# Mutations at a modelled antibody interface with UvrC

A helix-borne tyrosine, able both to pack and to form hydrogen bonds, is the most distinctive residue of this site on the GIY-YIG domain of UvrABC system protein C from Chlamydia trachomatis serovar A. The binder is an antibody Fv. All structures and effects described here come from computation, with none measured by experiment.

Target sequence: SSPGVYLMKDSQGTVLYVGKAKNLRNRLSSYLQKKGDSRKRIPFLMKKTTDIDTIVVSNETEAILLENNLIKKYQPRYNV

Starting design: VH: QVQLQQSDAELVKPGASVKISCKASGYDITKSLMHWVKQKPEQGLEWIGYIYPIVDLIKYNEKFKGKATLTADKSSSTAYMQLNSLTSEDSAVYFCKMSIKGYWGQGTTLTVSS VL: DIVMTQSQKFMSTSLGNRVSVTCKASQNVGSSVAWFQQKPGQSPKTLIYSATYRASGVPDRFTGSGSGTDFTLTINNVQSEDLAEYFCQQKGLEPLTFGGGTKLEIK

Predicted structure:
């Protein structure tokens, strides 16, 4: 497992959403599978996303702290 | 238009250090992971690490810890990679790569010759 | 470390043909794979990211497919400017790793 943070970005490089996961590979595969399946409703966020960056961390606590810091720094449109 | 301009080719002796620069124009490098990649002629590519200035995060491939040091100057939008204790195994072309839109620098050729 | 294997080091084809460059990961990397084109004497250029999405300015004759461990870059209607080396890269786990490359020659 690989806990971490991911940043969903549009074609202009704008950070649209910052999220954390206990397992980055599983979380990203789930999002990309949904994006690629024409039979499913695709959230507007997934339609706009053209690249995803990941940052692996040592544990969930570090992921939470990094996620919060990146949300404060980027103010992503799709985060609360 | 985003461009990544790297410093000129270097010819150095074993044991020396070099510092390769990568200057971004048209984009603020603090908003992107800036990766560094090594390529020997006719060989594959090796990921050295990245620097992510907005959160002061630096990650290295274990293979390059102690060999490479990544820094960035936010005011000049320039990333740097210093390579220490050079040997002939360090002779290669080194690229910076910005994760946003996948832009690559033009490469910096390093030749370590005794 | 995840090993990315491009078993075909060299491929030859003719103008207009369809070619497929394959890449196999030693572990499941989901869809976290990119493809790069490197022409002689030039820096790499990103063609495909997240396995299937074309980078800006990349012709639609380049398509990416696959997930998990098996990935393919398909070049339809091969053009003379496609003479290059093609690399895959996984971004699912650190360290990020590249395939060894596939050189495409045009007869």
């Amino acid at each position: 497992s690989s806990p971490g943070v991911y940043l969903m970005k549009d074609s202009q490089g704008t950070v649209l959403y910052v999220g954390k996961a206990k397992n980055l590979r599983n979380r990203l595969s789930s999002y990309l599978q949904k994006k690629g399946d024409s039979r499913k409703r695709i959230p507007f966020l997934m339609k706009k996303t053209t690249d995803i960056d990941t940052i692996v961390v040592s544990n969930e606590t570090e992921a939470i702290l990094l996620e919060n810091n990146l949300i404060k720094k980027y103010q992503p449109r799709y985060n609360v | 238009q985003v461009q990544l301009q790297q410093s000129d080719a270097e010819l150095v002796k074993p044991g020396a250090s070099v510092k390769i620069s990568c200057k971004a124009s048209g984009y603020d490098i603090t908003k992107s992971l800036m990766h560094w990649v090594k390529q020997k002629p006719e060989q594959g590519l090796e990921w050295i690490g990245y620097i992510y200035p907005i959160v002061d995060l630096i990650k290295y491939n274990e293979k390059f810890k102690g060999k490479a040091t990544l820094t960035a100057d936010k005011s000049s939008s320039t990333a740097y990679m210093q390579l220490n204790s050079l040997t002939s195994e360090d002779s290669a072309v080194y690229f910076c790569k910005m994760s946003i839109k996948g832009y690559w620098g033009q490469g910096t050729t390093l030749t370590v010759s005794s | 470390d995840i090993v990315m294997t491009q078993s075909q080091k060299f491929m030859s084809t003719s103008l207009g043909n369809r070619v497929s460059v394959t890449c196999k990961a030693s572990q499941n990397v989901g869809s976290s794979v990119a493809w790069f084109q490197q022409k002689p004497g030039q820096s790499p250029k990103t063609l495909i990211y997240s396995a299937t999405y074309r980078a800006s300015g990349v012709p639609d004759r380049f398509t990416g497919s696959g997930s998990g461990t098996d990935f393919t870059l398909t070049i339809n209607n091969v053009q003379s400017e496609d003479l290059a080396e093609y690399f895959c890269q996984q971004k699912g786990l650190e360290p990020l790793t590249f395939g060894g490359g596939t050189k495409l020659e045009i007869k």

Numbering is sequential along each chain. Binder residues are marked VH or VL, and all others belong to the target.

## 1. VL position 91

With tyrosine in place of VL Lys91, the target is predicted to be bound less well than by the starting design. The CDR-L3 lysine only grazes Thr54. The variant cannot be positioned reliably on the target, so its contacts offer no explanation, and the mutation is dropped.

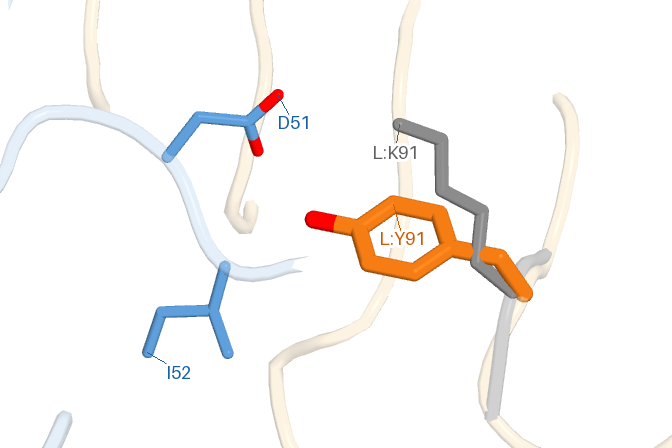
Tyrosine in place of VL Lys91, overlaid on the earlier pose near Asp51 and Ile52, with the old side chain gray, the new one orange and target residues blue. In every panel, a dashed line is a polar contact in that particular model; the discussion ignores those that don't recur across predictions.

## 2. VH position 52 and VL position 53

With leucine in place of VH Tyr52 and isoleucine in place of VL Tyr53, the binder is expected to bind much as before. In CDR-H2, packing on Ile55 and Leu70 and a hydrogen bond to Tyr74 dwindle to glancing contacts, while CDR-L2 loses its packing on Lys35. New packing of VH Leu33 on Ile55 may compensate. Neither mutation is kept.

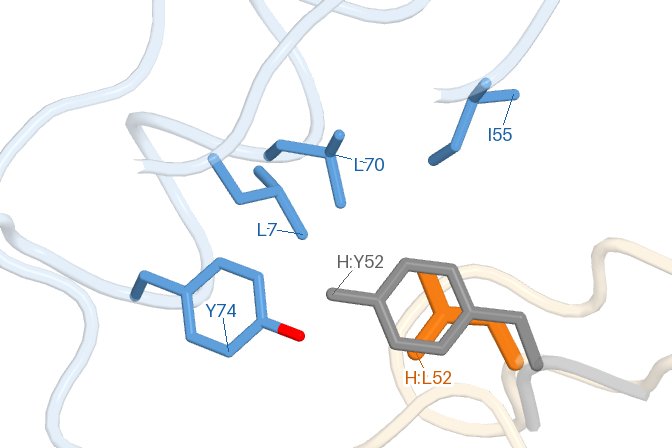
Leucine in place of VH Tyr52, with Leu7, Ile55, Leu70 and Tyr74.

## 3. VH position 30 and VL position 49

Asparagine in place of VH Thr30, together with glycine in place of VL Tyr49, leaves predicted affinity about level. Either CDR-H1 residue merely brushes Tyr74. Glycine forfeits the framework tyrosine's packing and hydrogen bond at Thr50, which suggests that these contribute little here. The starting design stands.

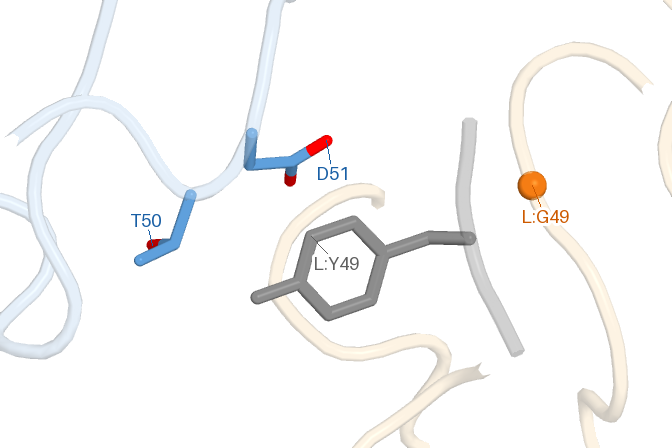
Glycine in place of VL Tyr49, with Thr50 and Asp51.

## 4. VL positions 30 and 31

Should valine be put in place of VL Gly30 and isoleucine in place of VL Ser31, modelled recognition improves greatly. The small CDR-L1 residues hardly reach the helix running from Arg25 to Leu32. Valine now packs on Leu28 and Leu32, and isoleucine on Leu32, while VL Ser50 gains hydrogen bonds to Thr50 and Asp51. Burial of the helical leucines plausibly explains the gain, although neither mutation can be credited alone. Both are carried forward.

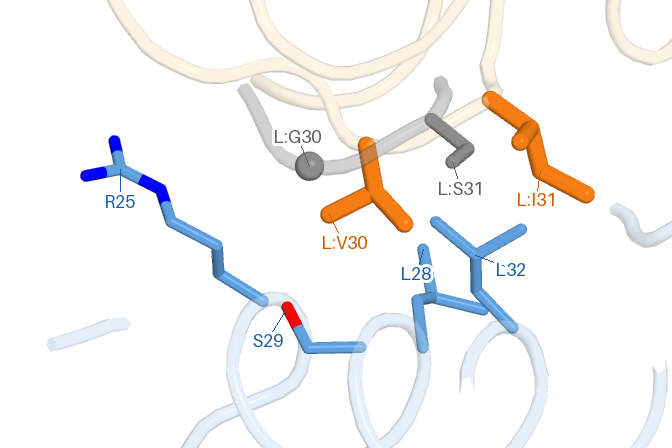
Valine and isoleucine in place of VL Gly30 and Ser31, with Arg25, Leu28, Ser29 and Leu32.

## 5. VL position 32

Leucine in place of VL Ser32 gives a binder predicted to be far tighter than the best design so far. Serine makes only faint contact with Leu28, whereas leucine packs on Ile52 in the adjacent strand, probably extending the nonpolar contact of CDR-L1. VL Lys91 also gains a hydrogen bond to the Ile52 backbone. The leucine is kept.

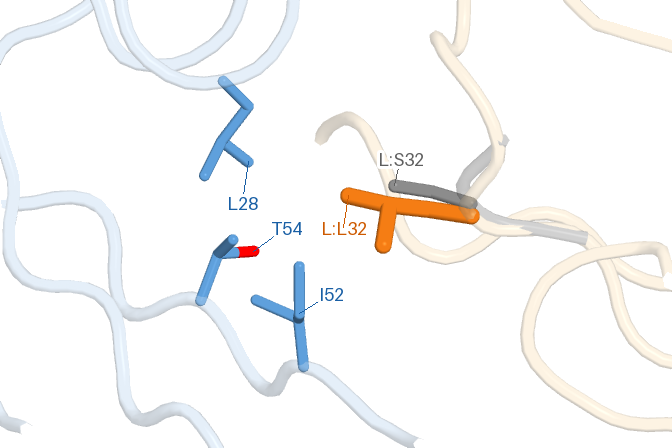
Leucine in place of VL Ser32, with Leu28, Ile52 and Thr54.

## 6. VL position 91

With tyrosine in place of VL Lys91 in this new background, the target is expected to be bound about as well as before. The lysine now forms salt bridges with Asp51 and Asp53 and hydrogen bonds to Ile52 and Thr54. Tyrosine trades these for packing and a hydrogen bond at Asp51, apparently an even exchange. The contrast with variant 1 suggests that a mutation's effect depends on its neighbours. Lysine stays.

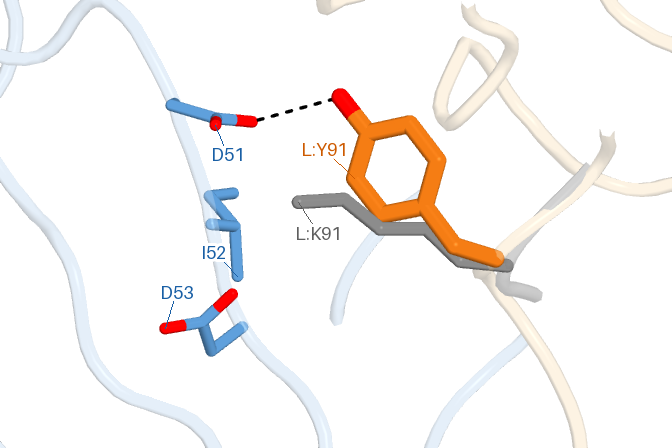
Tyrosine in place of VL Lys91, with Asp51, Ile52 and Asp53.

## 7. VH position 101 and VL position 32

With arginine in place of VH Lys101 and serine in place of VL Leu32, the binder is predicted to bind less avidly. In CDR-H3, arginine keeps the packing on Gln12 but loses the hydrogen bond. Serine gives up the packing on Ile52 and, given variant 5, is the likelier cause. Both mutations are discarded.

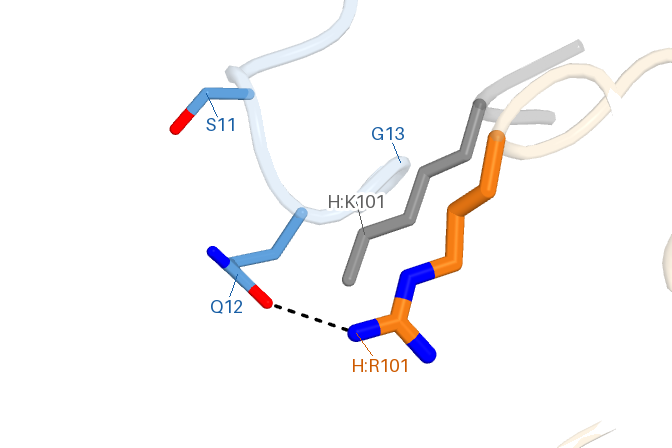
Arginine in place of VH Lys101, with Ser11, Gln12 and Gly13.

## 8. VL position 32

Histidine in place of VL Leu32 severely compromises computed affinity. Its ring still packs on Ile52, but VL Lys91 loses its bond to that residue's backbone and VL Val30 its packing on Arg25. A flat, polar ring presumably suits this nonpolar spot poorly, so leucine is retained.

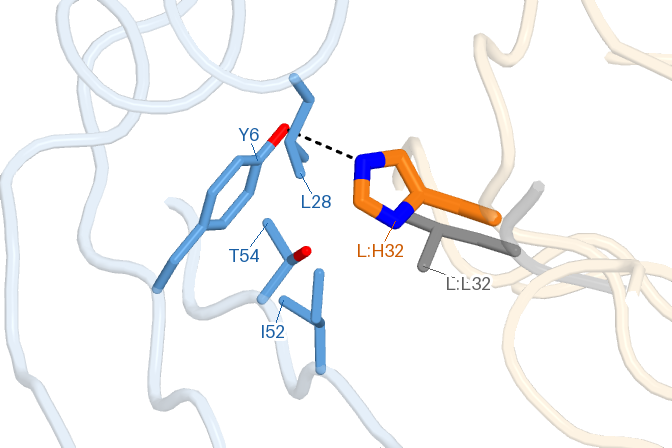
Histidine in place of VL Leu32, with Tyr6, Leu28, Ile52 and Thr54.

## 9. VH position 54

Should proline be put in place of VH Ile54, predicted recognition deteriorates sharply. The CDR-H2 isoleucine packs on Lys73 and Tyr74, but proline reaches only Lys73. The backbone of VH Lys31 also loses its hydrogen bond to Tyr74, and VH Val55 its packing on Asn69, suggesting that proline's constrained backbone disturbs the surrounding fit. It is not kept.

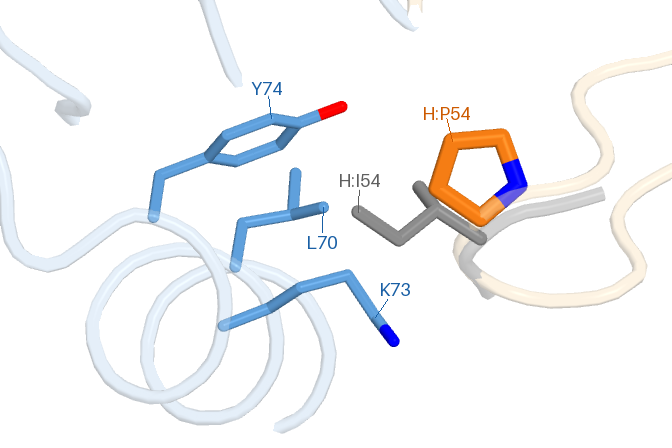
Proline in place of VH Ile54, with Leu70, Lys73 and Tyr74.

## 10. VL position 91

Valine in place of VL Lys91 yields a far looser binder in the prediction. The salt bridges and hydrogen bonds give way to a marginal contact with Thr54, and VL Leu32 shifts from Ile52 to Leu28. Unlike lysine or tyrosine, a short nonpolar side chain offers the aspartates no bonding partner, which probably accounts for the loss. Lysine remains.

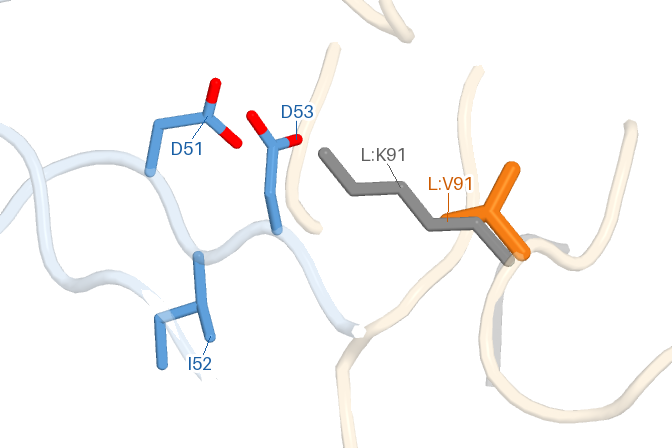
Valine in place of VL Lys91, with Asp51, Ile52 and Asp53.

## 11. VL positions 49 and 91

With glycine in place of VL Tyr49 and arginine in place of VL Lys91, the target is predicted to be bound less well. Arginine reproduces the lysine's salt bridges and hydrogen bonds. Glycine removes packing on Thr50 and Asp51, and VL Ser50 loses its bond to the Thr50 backbone. The tyrosine may matter more than in variant 3, or arginine may fit less comfortably. Neither mutation is adopted.

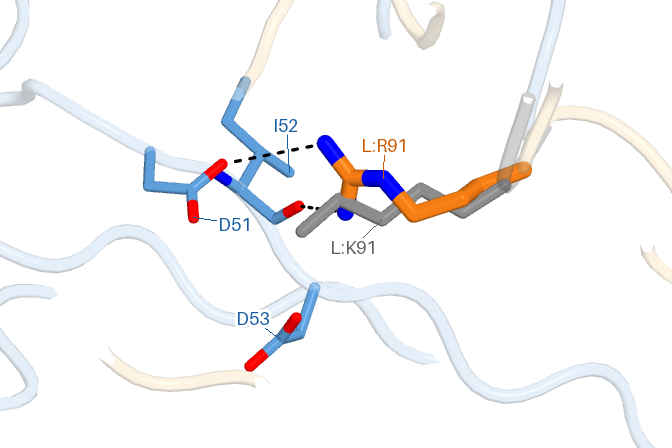
Arginine in place of VL Lys91, with Asp51, Ile52 and Asp53.

## 12. VH position 55 and VL position 92

With phenylalanine in place of VH Val55 and aspartate in place of VL Gly92, the binder is expected to bind far less avidly. Phenylalanine packs on Leu66, Asn69 and Leu70, as valine does, and aspartate adds a salt bridge with Arg25. However, VH Ile54 loses its packing on Tyr74, and VL Gln27 its hydrogen bond to Arg25. Crowding by the ring or the cost of burying a charge could be responsible. Both mutations are dropped.

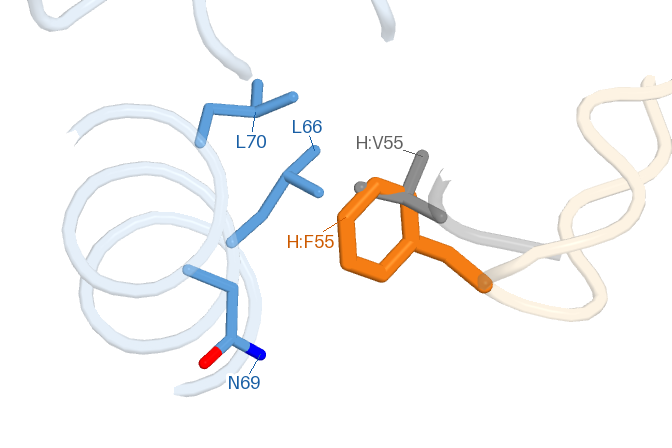
Phenylalanine in place of VH Val55, with Leu66, Asn69 and Leu70.

## 13. VL position 31

Valine in place of VL Ile31 spares predicted affinity. Both branched side chains pack on Leu32, so isoleucine's extra carbon seems dispensable. With nothing gained, isoleucine stays.

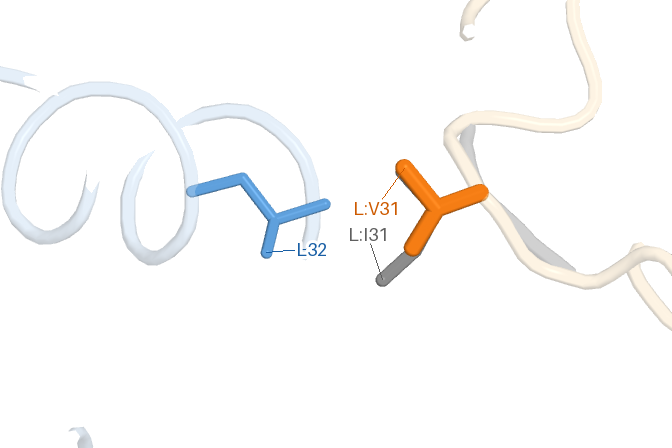
Valine in place of VL Ile31, with Leu32.

## 14. VL position 92

Should leucine be put in place of VL Gly92, modelled recognition improves. Glycine has no stable contact, whereas leucine packs on Arg25 and bonds to Thr54 through its backbone. VL Leu32 adds packing on Leu28, although VL Ser50 and VL Lys91 each lose a hydrogen bond. Covering the arginine's aliphatic stem plausibly helps outweigh these losses. The mutation is carried forward.

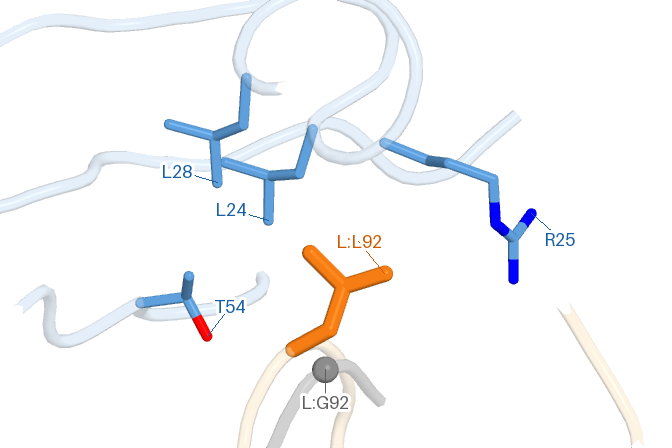
Leucine in place of VL Gly92, with Leu24, Arg25, Leu28 and Thr54.

## 15. VH position 54

Glutamine in place of VH Ile54 gives a binder predicted to be on par with the best design so far. It preserves the packing on both Lys73 and Tyr74, so reach and backbone freedom seem to matter more here than hydrophobicity. Isoleucine is retained.

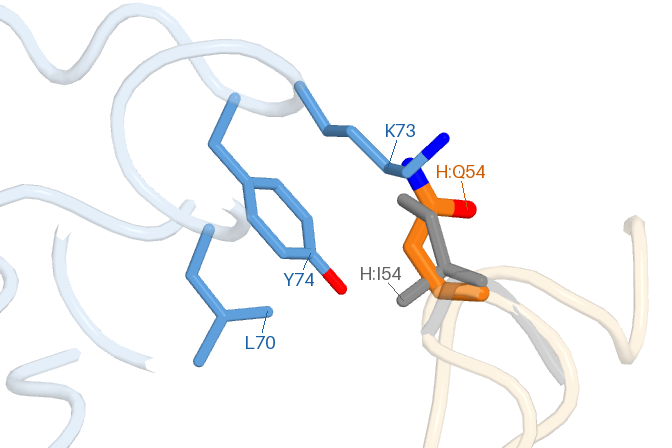
Glutamine in place of VH Ile54, with Leu70, Lys73 and Tyr74.

## What the target wants from a binder

The best design overall is variant 14, carrying VL Val30, Ile31, Leu32 and Leu92. Its interface is modelled with confidence, and it is predicted to bind far better than the starting design.

Final design: VH: QVQLQQSDAELVKPGASVKISCKASGYDITKSLMHWVKQKPEQGLEWIGYIYPIVDLIKYNEKFKGKATLTADKSSSTAYMQLNSLTSEDSAVYFCKMSIKGYWGQGTTLTVSS VL: DIVMTQSQKFMSTSLGNRVSVTCKASQNVVILVAWFQQKPGQSPKTLIYSATYRASGVPDRFTGSGSGTDFTLTINNVQSEDLAEYFCQQKLLEPLTFGGGTKLEIK

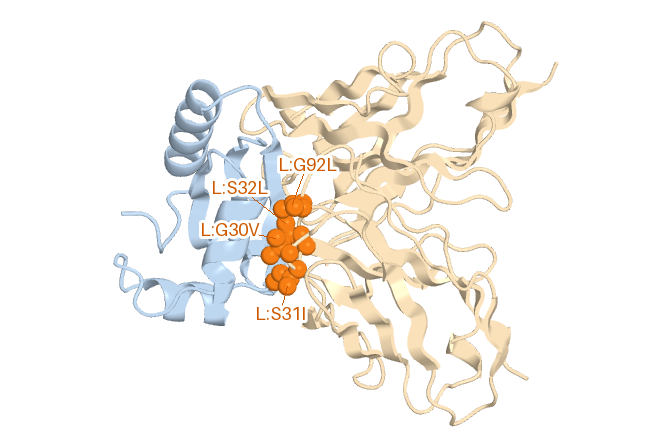
The final complex, with the target pale blue, the binder pale orange and side chains that differ from the start as orange spheres.

The predictions chiefly favor aliphatic side chains against Arg25, Leu28, Leu32 and Ile52: valine at VL 30, isoleucine or valine at VL 31, and leucine at VL 32 and VL 92. Beside Asp51 and Asp53, they favor a long hydrogen-bond donor at VL 91, either lysine or, in the one remodelled CDR-L1 background tested, tyrosine. At VH 54, isoleucine and glutamine both serve to cover Lys73 and Tyr74.

They disfavor serine or histidine at VL 32, valine at VL 91 and proline at VH 54. Two pairs also fare poorly, without either member being singled out: VL Gly49 with VL Arg91, and VH Phe55 with VL Asp92.